The starting design is a nanobody that sits against the UPF0102 protein LY28_02473 from Eubacteriales, covering a helix and the strand and loop beside it. All structures here are predictions, and every effect on binding is computed from them, not measured.

Target sequence: MTDNNTRKVGHEGEKKAVEYLKENNYEILKTNFRAGRIGEIDIIAKEAQCICFIEVKTRKSLRFGMPREAVTVRKQEKIKLIASVYLSNTGNMNQSVRFDVIEINMKNNNSVNEIENISIIKNAF

Starting nanobody: QLQLVESGGGLVQAGGSMRLSCAASGSIAGFIMGWHRQAPGKQRELVAAIFRDTTYYDDSVKGRFTISRDNTKNTVYLQMNSLKVEDTAVYYCAREDNYGGENTSYWGQGTQVTVSS

This is the structural model for those sequences.
């Protein structure tokens, strides 16, 4: 049984990431851009003249001192391939690009999932 | 209707090499081309992909397999070196048409690769 709560939490995280980006002067270009069966990029946005390919990571609990989980080299290579497709399809092959990670930390307080903080790691890879 | 025909599969000893070909009935330029494989009892998995000069490889094959393409022959290749028994699968060629969020995948019939110890 696929966990609908996991999918729903991920969708809420992506929605909150979009809101955060809009509040921080990003222009949202596309969400959930899928390149066939290769995979997808969570958010594509523009900050000034830079097209940013953004991976959203949602965490429900934090352990003190734990380092943030890095995007694997495999995932990075997938994202770069999918980004190249996006850039080609939209005529943006000569644009400045960046690969970012948004980390959303959720706190479950008495059955309510609340966002504890949102941070963006620019040029994460 | 685009057709993809894989060839080059067969039986090979572990440690050996094999080259798969995928001939397309139409243009492959400007599209993502990929190789997937399906082992008995398992789900089909992406092995390698190429778009223009950008390549992707699954961790299980990186360093051993090389994807390449010849746009003038509308053909995609998979060079497989240092083959392992775990590489035994039906290998499928795919073209991914990606048009502003709409995706259409075209698949070949597959070619069997069997690696014996």

Along the helix, the binder's CDR2 lays Phe51 over target Leu81 and Val85 and sets Tyr56 among charged side chains. Binder Asp58 and Lys62 form salt bridges with target Arg74 and Glu77, respectively. Ile32 in CDR1 touches both helix and strand, while CDR3 follows the target from Phe33 to Gly36. Each trial modifies the template, meaning the best design so far.

The first trial is Y56E. Binder Tyr56 hydrogen-bonds to target Arg74 and rests against Arg74, Glu77 and Lys78. Relative to the template, Y56E is predicted to strongly disfavor complex formation. No reliable pose emerges, but glutamate probably cannot cover the long stems of those side chains as a ring does.

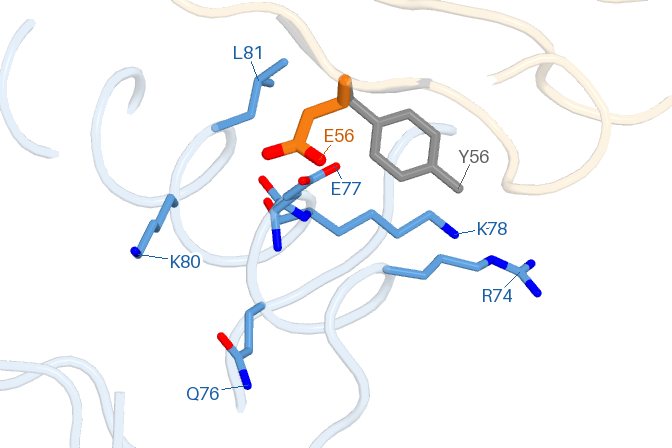
Y56E overlaid on the template's pose near target Arg74, Glu77 and Lys78, with the old side chain gray, the new one orange and target residues blue. Here and below, any dashes link polar atoms that lie close in one sampled model; the description keeps to bonds found in a majority of the models.

Y56G removes the same ring and leaves no side chain. For this variant, the interface is expected to bind far worse. Again the binder cannot be placed with confidence. Since glycine is uncharged, the missing ring is the likelier common cause.

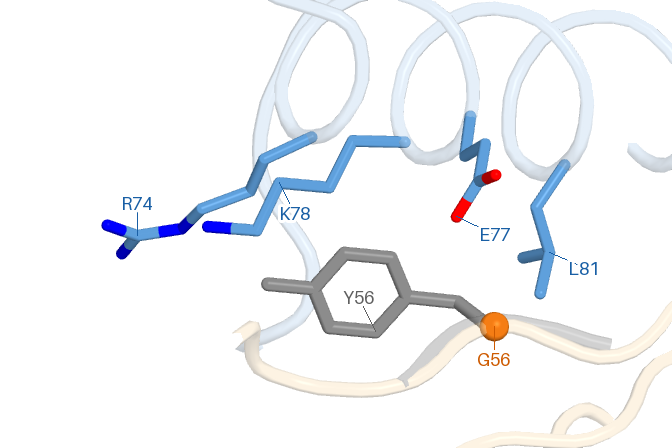
Y56G overlaid on the template's pose beside target Arg74, Glu77, Lys78 and Leu81.

Y56Q+E96H+Y99N replaces that tyrosine along with two CDR3 residues: Glu96, which lies against target Gly36, and Tyr99, which grazes target Asn89. Together the changes make the nanobody bind far worse in the prediction. There is no dependable pose and the effects cannot be separated, though the result fits a need for the ring.

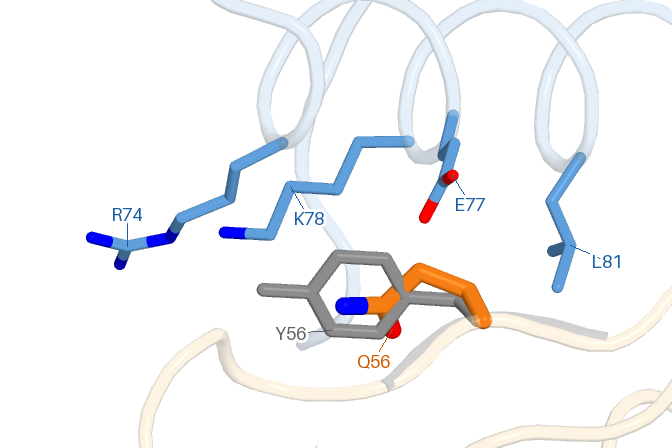
Y56Q overlaid on the template's pose near target Arg74, Glu77 and Lys78.

N98V alters a CDR3 asparagine that touches target Phe33 and Val85 and hydrogen-bonds to the backbone of Arg34. For N98V, the model expects binding to rise, and this variant becomes the template. Valine gives up the Arg34 bond but adds target Ala35 to its neighbors, keeping a hydrogen bond from its own backbone to target Asn89. A compact nonpolar side chain probably suits this hydrophobic patch better than an amide.

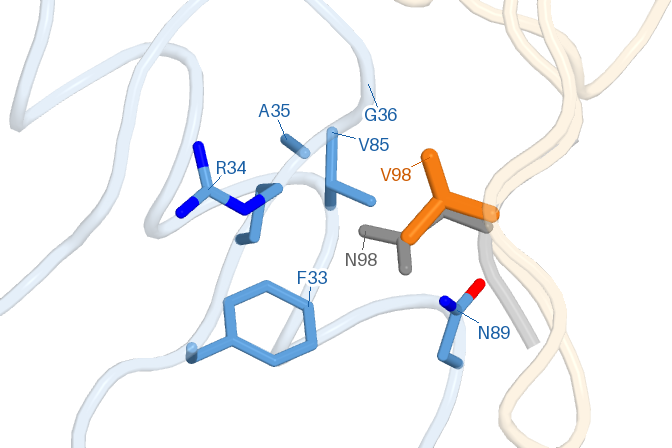
N98V among target Phe33, Arg34, Ala35, Val85 and Asn89.

Next comes F51Y+Y99R+S105G. Binder Phe51 covers target Leu81, Ser84, Val85 and Ser88, while in CDR3 Tyr99 now leans on target Asn89 and Ser105 brushes target Arg37. The variant is predicted to perform worse than the template. Tyr51 adds a hydrogen bond to target Ser88, but binder Val98 loses target Phe33 and Ala35. Loosened CDR3 packing may outweigh the new bond.

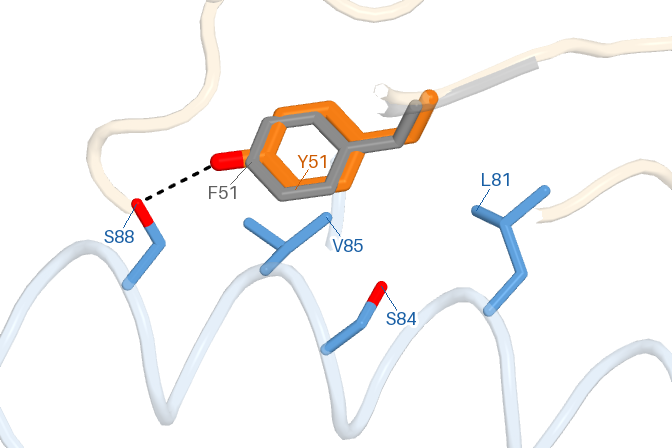
F51Y against target Leu81, Ser84, Val85 and Ser88.

G101D adds an acid at a CDR3 position with no lasting target contact. Under G101D, the modelled interface becomes neither stronger nor weaker, so the template stands. The aspartate forms a salt bridge with target Lys30. At the edge of an interface, such a pair may only repay the cost of displacing water.

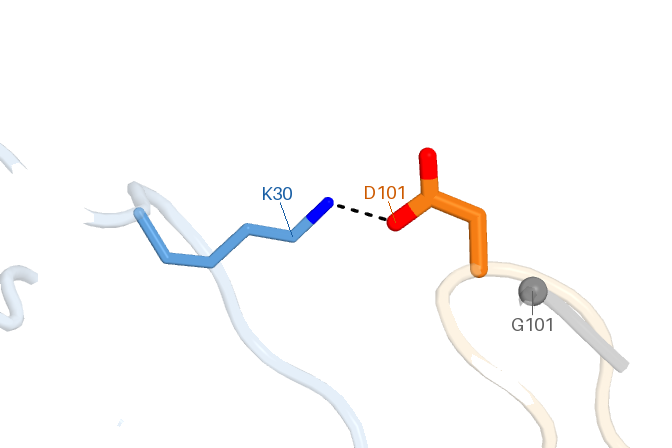
G101D with target Lys30.

A49I enlarges a CDR2 alanine that only just reaches target Ile38 and Leu81. In the model, the change seems to disfavor complex formation heavily. Isoleucine meets both residues, but binder Leu46 and Glu96 lose Ile38, and binder Phe51 loses Leu81. The added bulk appears to displace its neighbors.

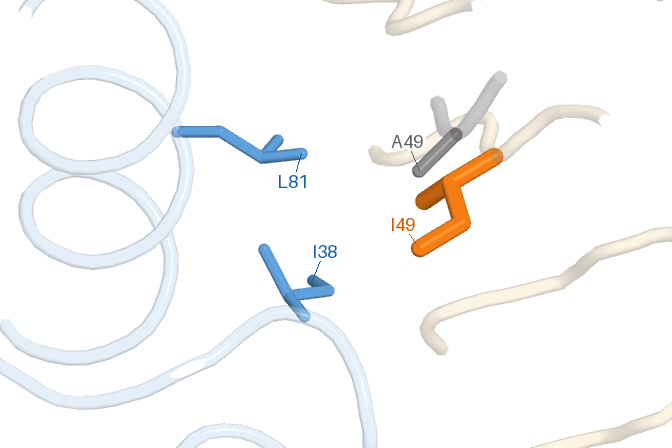
A49I beside target Ile38 and Leu81.

A49T puts a smaller, polar branch in place of the same lightly touching alanine. The predicted interface binds far worse. Threonine also contacts target Ile38 and Leu81, and binder Glu96 again loses Ile38. Taken together, the two trials suggest too little room for a branched side chain.

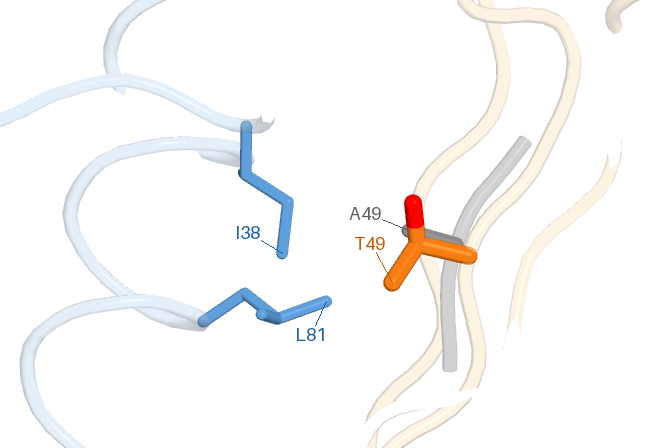
A49T beside target Ile38 and Leu81.

F51Y+T54N+V98W changes the binder's Phe51 on the helix, Thr54 in CDR2 against target Leu81, and Val98 in the hydrophobic patch. The combination is computed to make the nanobody bind far worse. Tyr51 bonds to target Ser88 and Asn54 still meets Leu81, but Trp98 loses target Val85, and binder Asn103 loses its hydrogen bond to the target's Gly36 backbone. Tryptophan may be too large, although it is not tested alone.

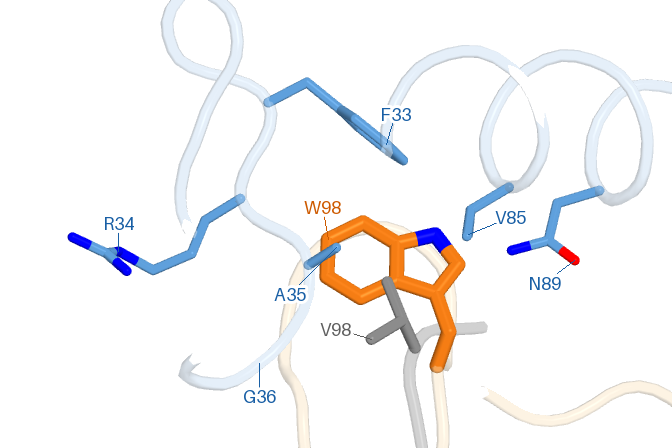
V98W among target Phe33, Arg34, Ala35, Val85 and Asn89.

Y56L+V98I+S105N replaces the ring lying on target Arg74, Glu77 and Lys78, the valine on target Phe33, Ala35 and Val85, and the serine near target Arg37. The model expects binding to fall steeply. Although Asn105 settles against Arg37, Leu56 misses Arg74 and Ile98 keeps only Val85. Binder Asn103 also loses its bonds to the target backbone. Shape seems to matter as well as hydrophobicity.

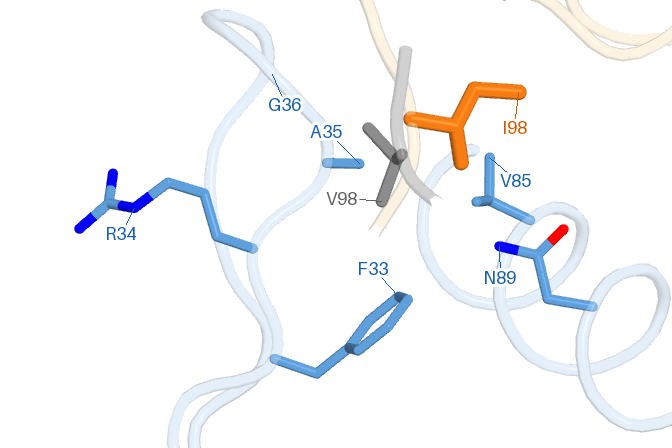
V98I near target Phe33, Ala35 and Val85.

Y99V shortens the CDR3 residue that leans on target Asn89. The variant's predicted performance is on par with the template, which is retained. Valine makes no persistent target contact, so the tyrosine's contribution is probably small, or offset by a new hydrogen bond from binder Thr54 to target Ser84.

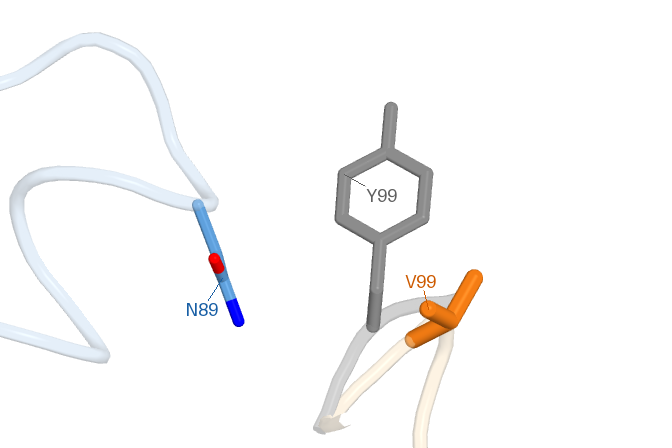
Y99V with target Asn89.

T54V+Y56F+Y99T alters the binder's Thr54 on target Leu81, Tyr56 on target Arg74, Glu77 and Lys78, and Tyr99 on target Asn89. Under these changes the interface is expected to become stronger, and all three enter the template. Val54 and Phe56 keep their predecessors' partners, Thr99 has no stable contact, and binder Ile32 regains target Leu81. A more nonpolar face with the ring preserved may suit the helix, but no single change can take the credit.

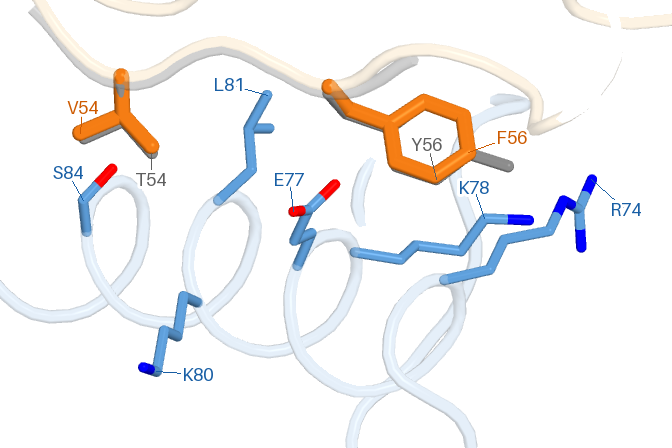
Y56F and T54V along target Arg74, Glu77, Lys78 and Leu81.

G100V gives a side chain to a CDR3 glycine that has no regular target partner. Relative to the template, it seems to leave predicted complex formation unaffected, and it is not kept. Valine touches target Lys30 and hydrogen-bonds to it through its backbone. As with G101D, reaching this lysine appears to be worth little.

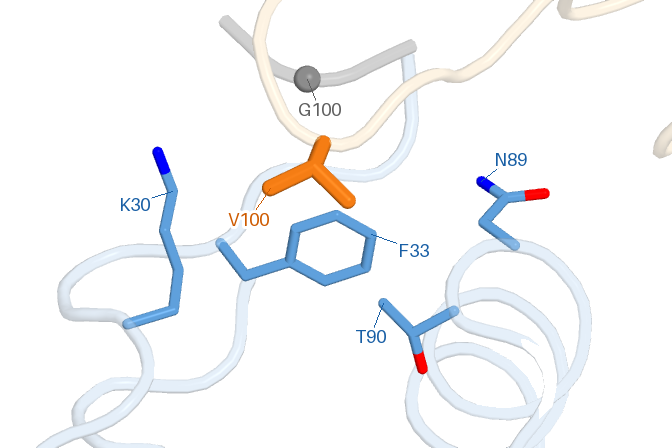
G100V near target Lys30, Phe33, Asn89 and Thr90.

S105E places an acid where the binder's serine skims target Arg37. For this variant, the modelled interface binds worse. Glutamate forms no salt bridge or other lasting contact. Meanwhile binder Val98 loses target Ala35 and binder Asn103 loses its bond to target Gly36, suggesting that CDR3 is disturbed with nothing gained.

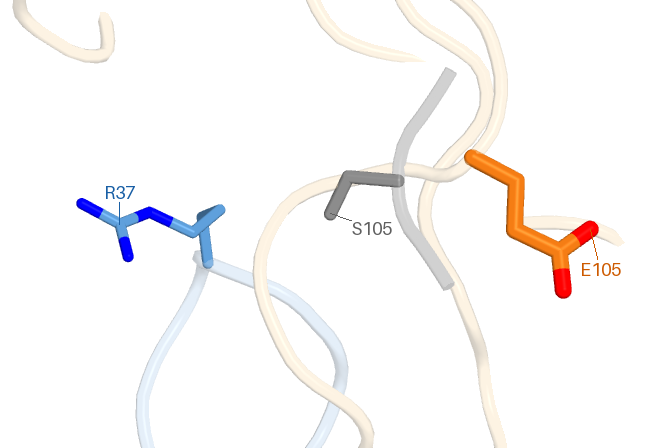
S105E with target Arg37.

F31K changes a CDR1 phenylalanine that does not steadily engage the target. The nanobody is predicted to bind no differently, and the template stays. Lysine finds no partner either, which probably explains the tolerance, although binder Ile32 slips off target Leu81.

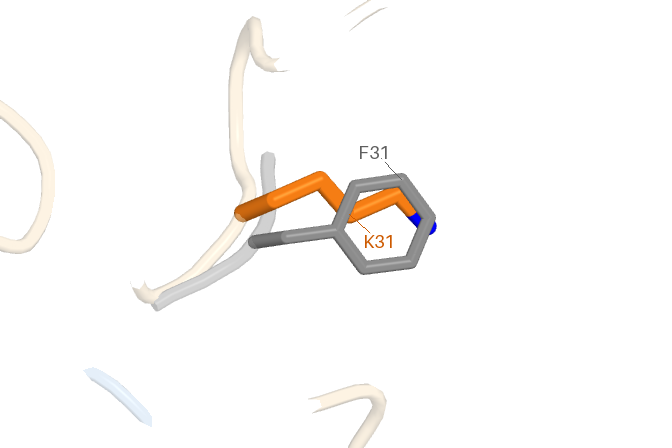
F31K, with no target residue close enough to be drawn.

I32V trims the CDR1 residue that spans target Ala35, Ile38, Leu81 and Val85. The model expects binding to hold, and the template keeps isoleucine. Valine retains only Ile38, so the contacts do not explain why the change is tolerated.

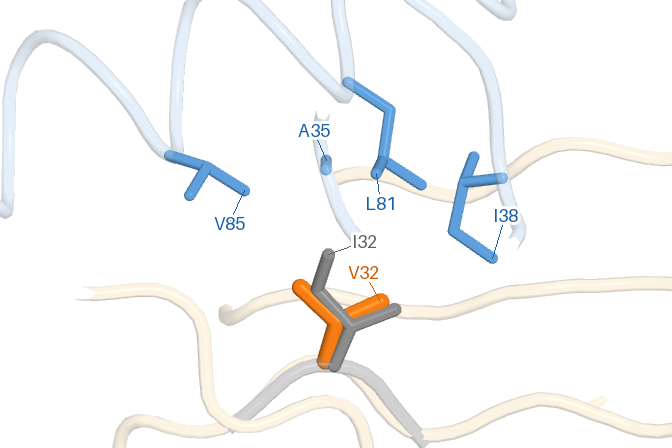
I32V among target Ala35, Ile38, Leu81 and Val85.

A49V+F51S+N103Y replaces the binder's alanine near target Ile38 and Leu81, its Phe51 ring on the helix, and the CDR3 asparagine that lies along target Arg34 and bonds to Gly36. The variant performs worse than the template in the prediction. The binder docks differently, with Val49 on Leu81, Ser51 bonded to target Glu77, and Tyr103 against target Leu87 and Met93, its backbone pairing with Asn94 and Gln95. These contacts apparently do not make up for the original fit.

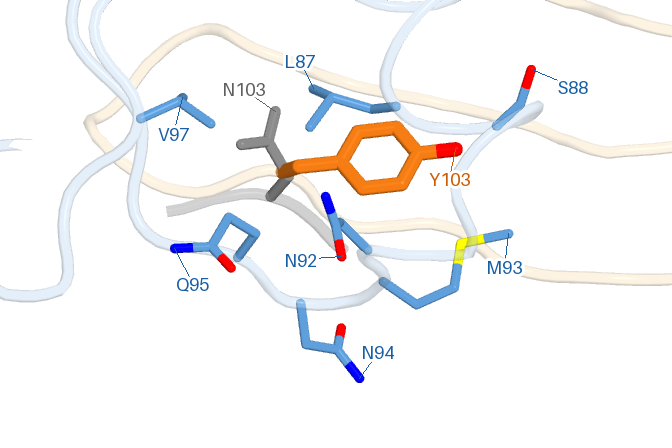
N103Y near target Leu87, Met93, Asn94 and Gln95, with the old binder laid onto the new pose.

F51S+E96P+V98K removes the same ring, along with binder Glu96, now bonded to the backbone of target Arg37, and binder Val98, on target Ala35 and Val85. Under these changes the computed interface becomes much weaker. The pose again shifts: Ser51 and Pro96 merely brush the helix, and Lys98 has no settled partner. Losing nonpolar anchors in both CDR2 and CDR3 is a plausible cause, and proline may also reshape the loop.

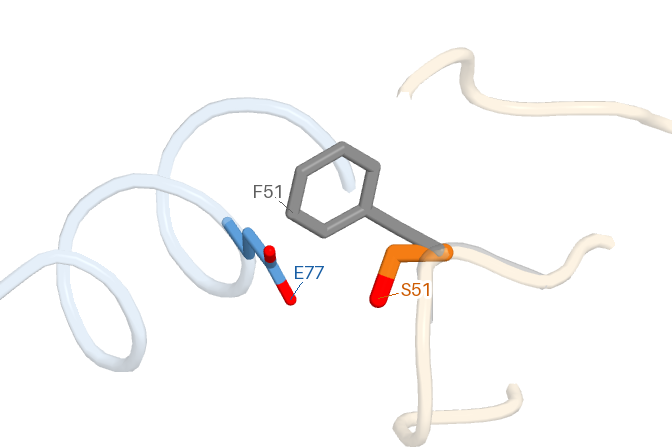
F51S near target Glu77, with the old binder laid onto the new pose.

The best design overall carries T54V+Y56F+N98V+Y99T. It is predicted to bind far better than the starting nanobody, with moderate confidence in the modelled interface.

Final sequence: QLQLVESGGGLVQAGGSMRLSCAASGSIAGFIMGWHRQAPGKQRELVAAIFRDVTFYDDSVKGRFTISRDNTKNTVYLQMNSLKVEDTAVYYCAREDVTGGENTSYWGQGTQVTVSS

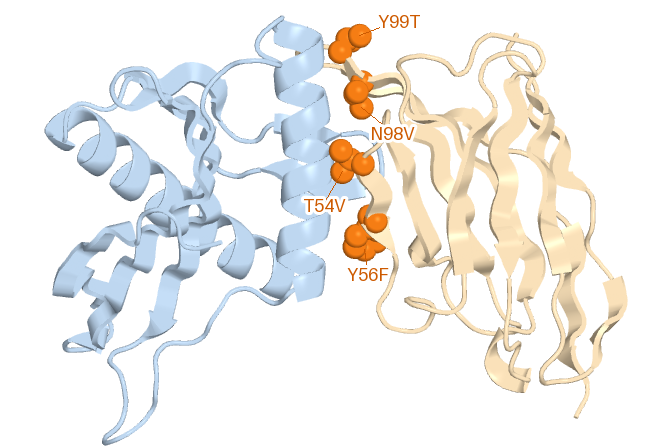
The whole final complex, with the target pale blue, the binder pale orange and side chains that differ from the start as orange spheres.

For this target, the predictions favor well-fitted nonpolar side chains. On the helix, that means an aromatic ring at binder position 56, with no need for a hydroxyl, and probably phenylalanine at 51 and valine at 54, though neither position is varied alone. The clearest single gain is a compact valine at 98, against target Ala35 and Val85. Around this core, the favored design keeps the salt bridges of binder Asp58 and Lys62, the hydrogen bond from binder Arg52 to target Ser88, and those from binder Glu96 and Asn103 to the target loop's backbone.

The predictions argue against enlarging the binder's Ala49, removing the ring at 56 or placing glutamate at 105. Less certainly, because the changes come in combinations, they disfavor larger residues at 98 and serine or tyrosine at 51. Binder positions 31, 32 and 99 to 101 tolerate the single changes tried, but none of these improves predicted binding, even when it adds a contact.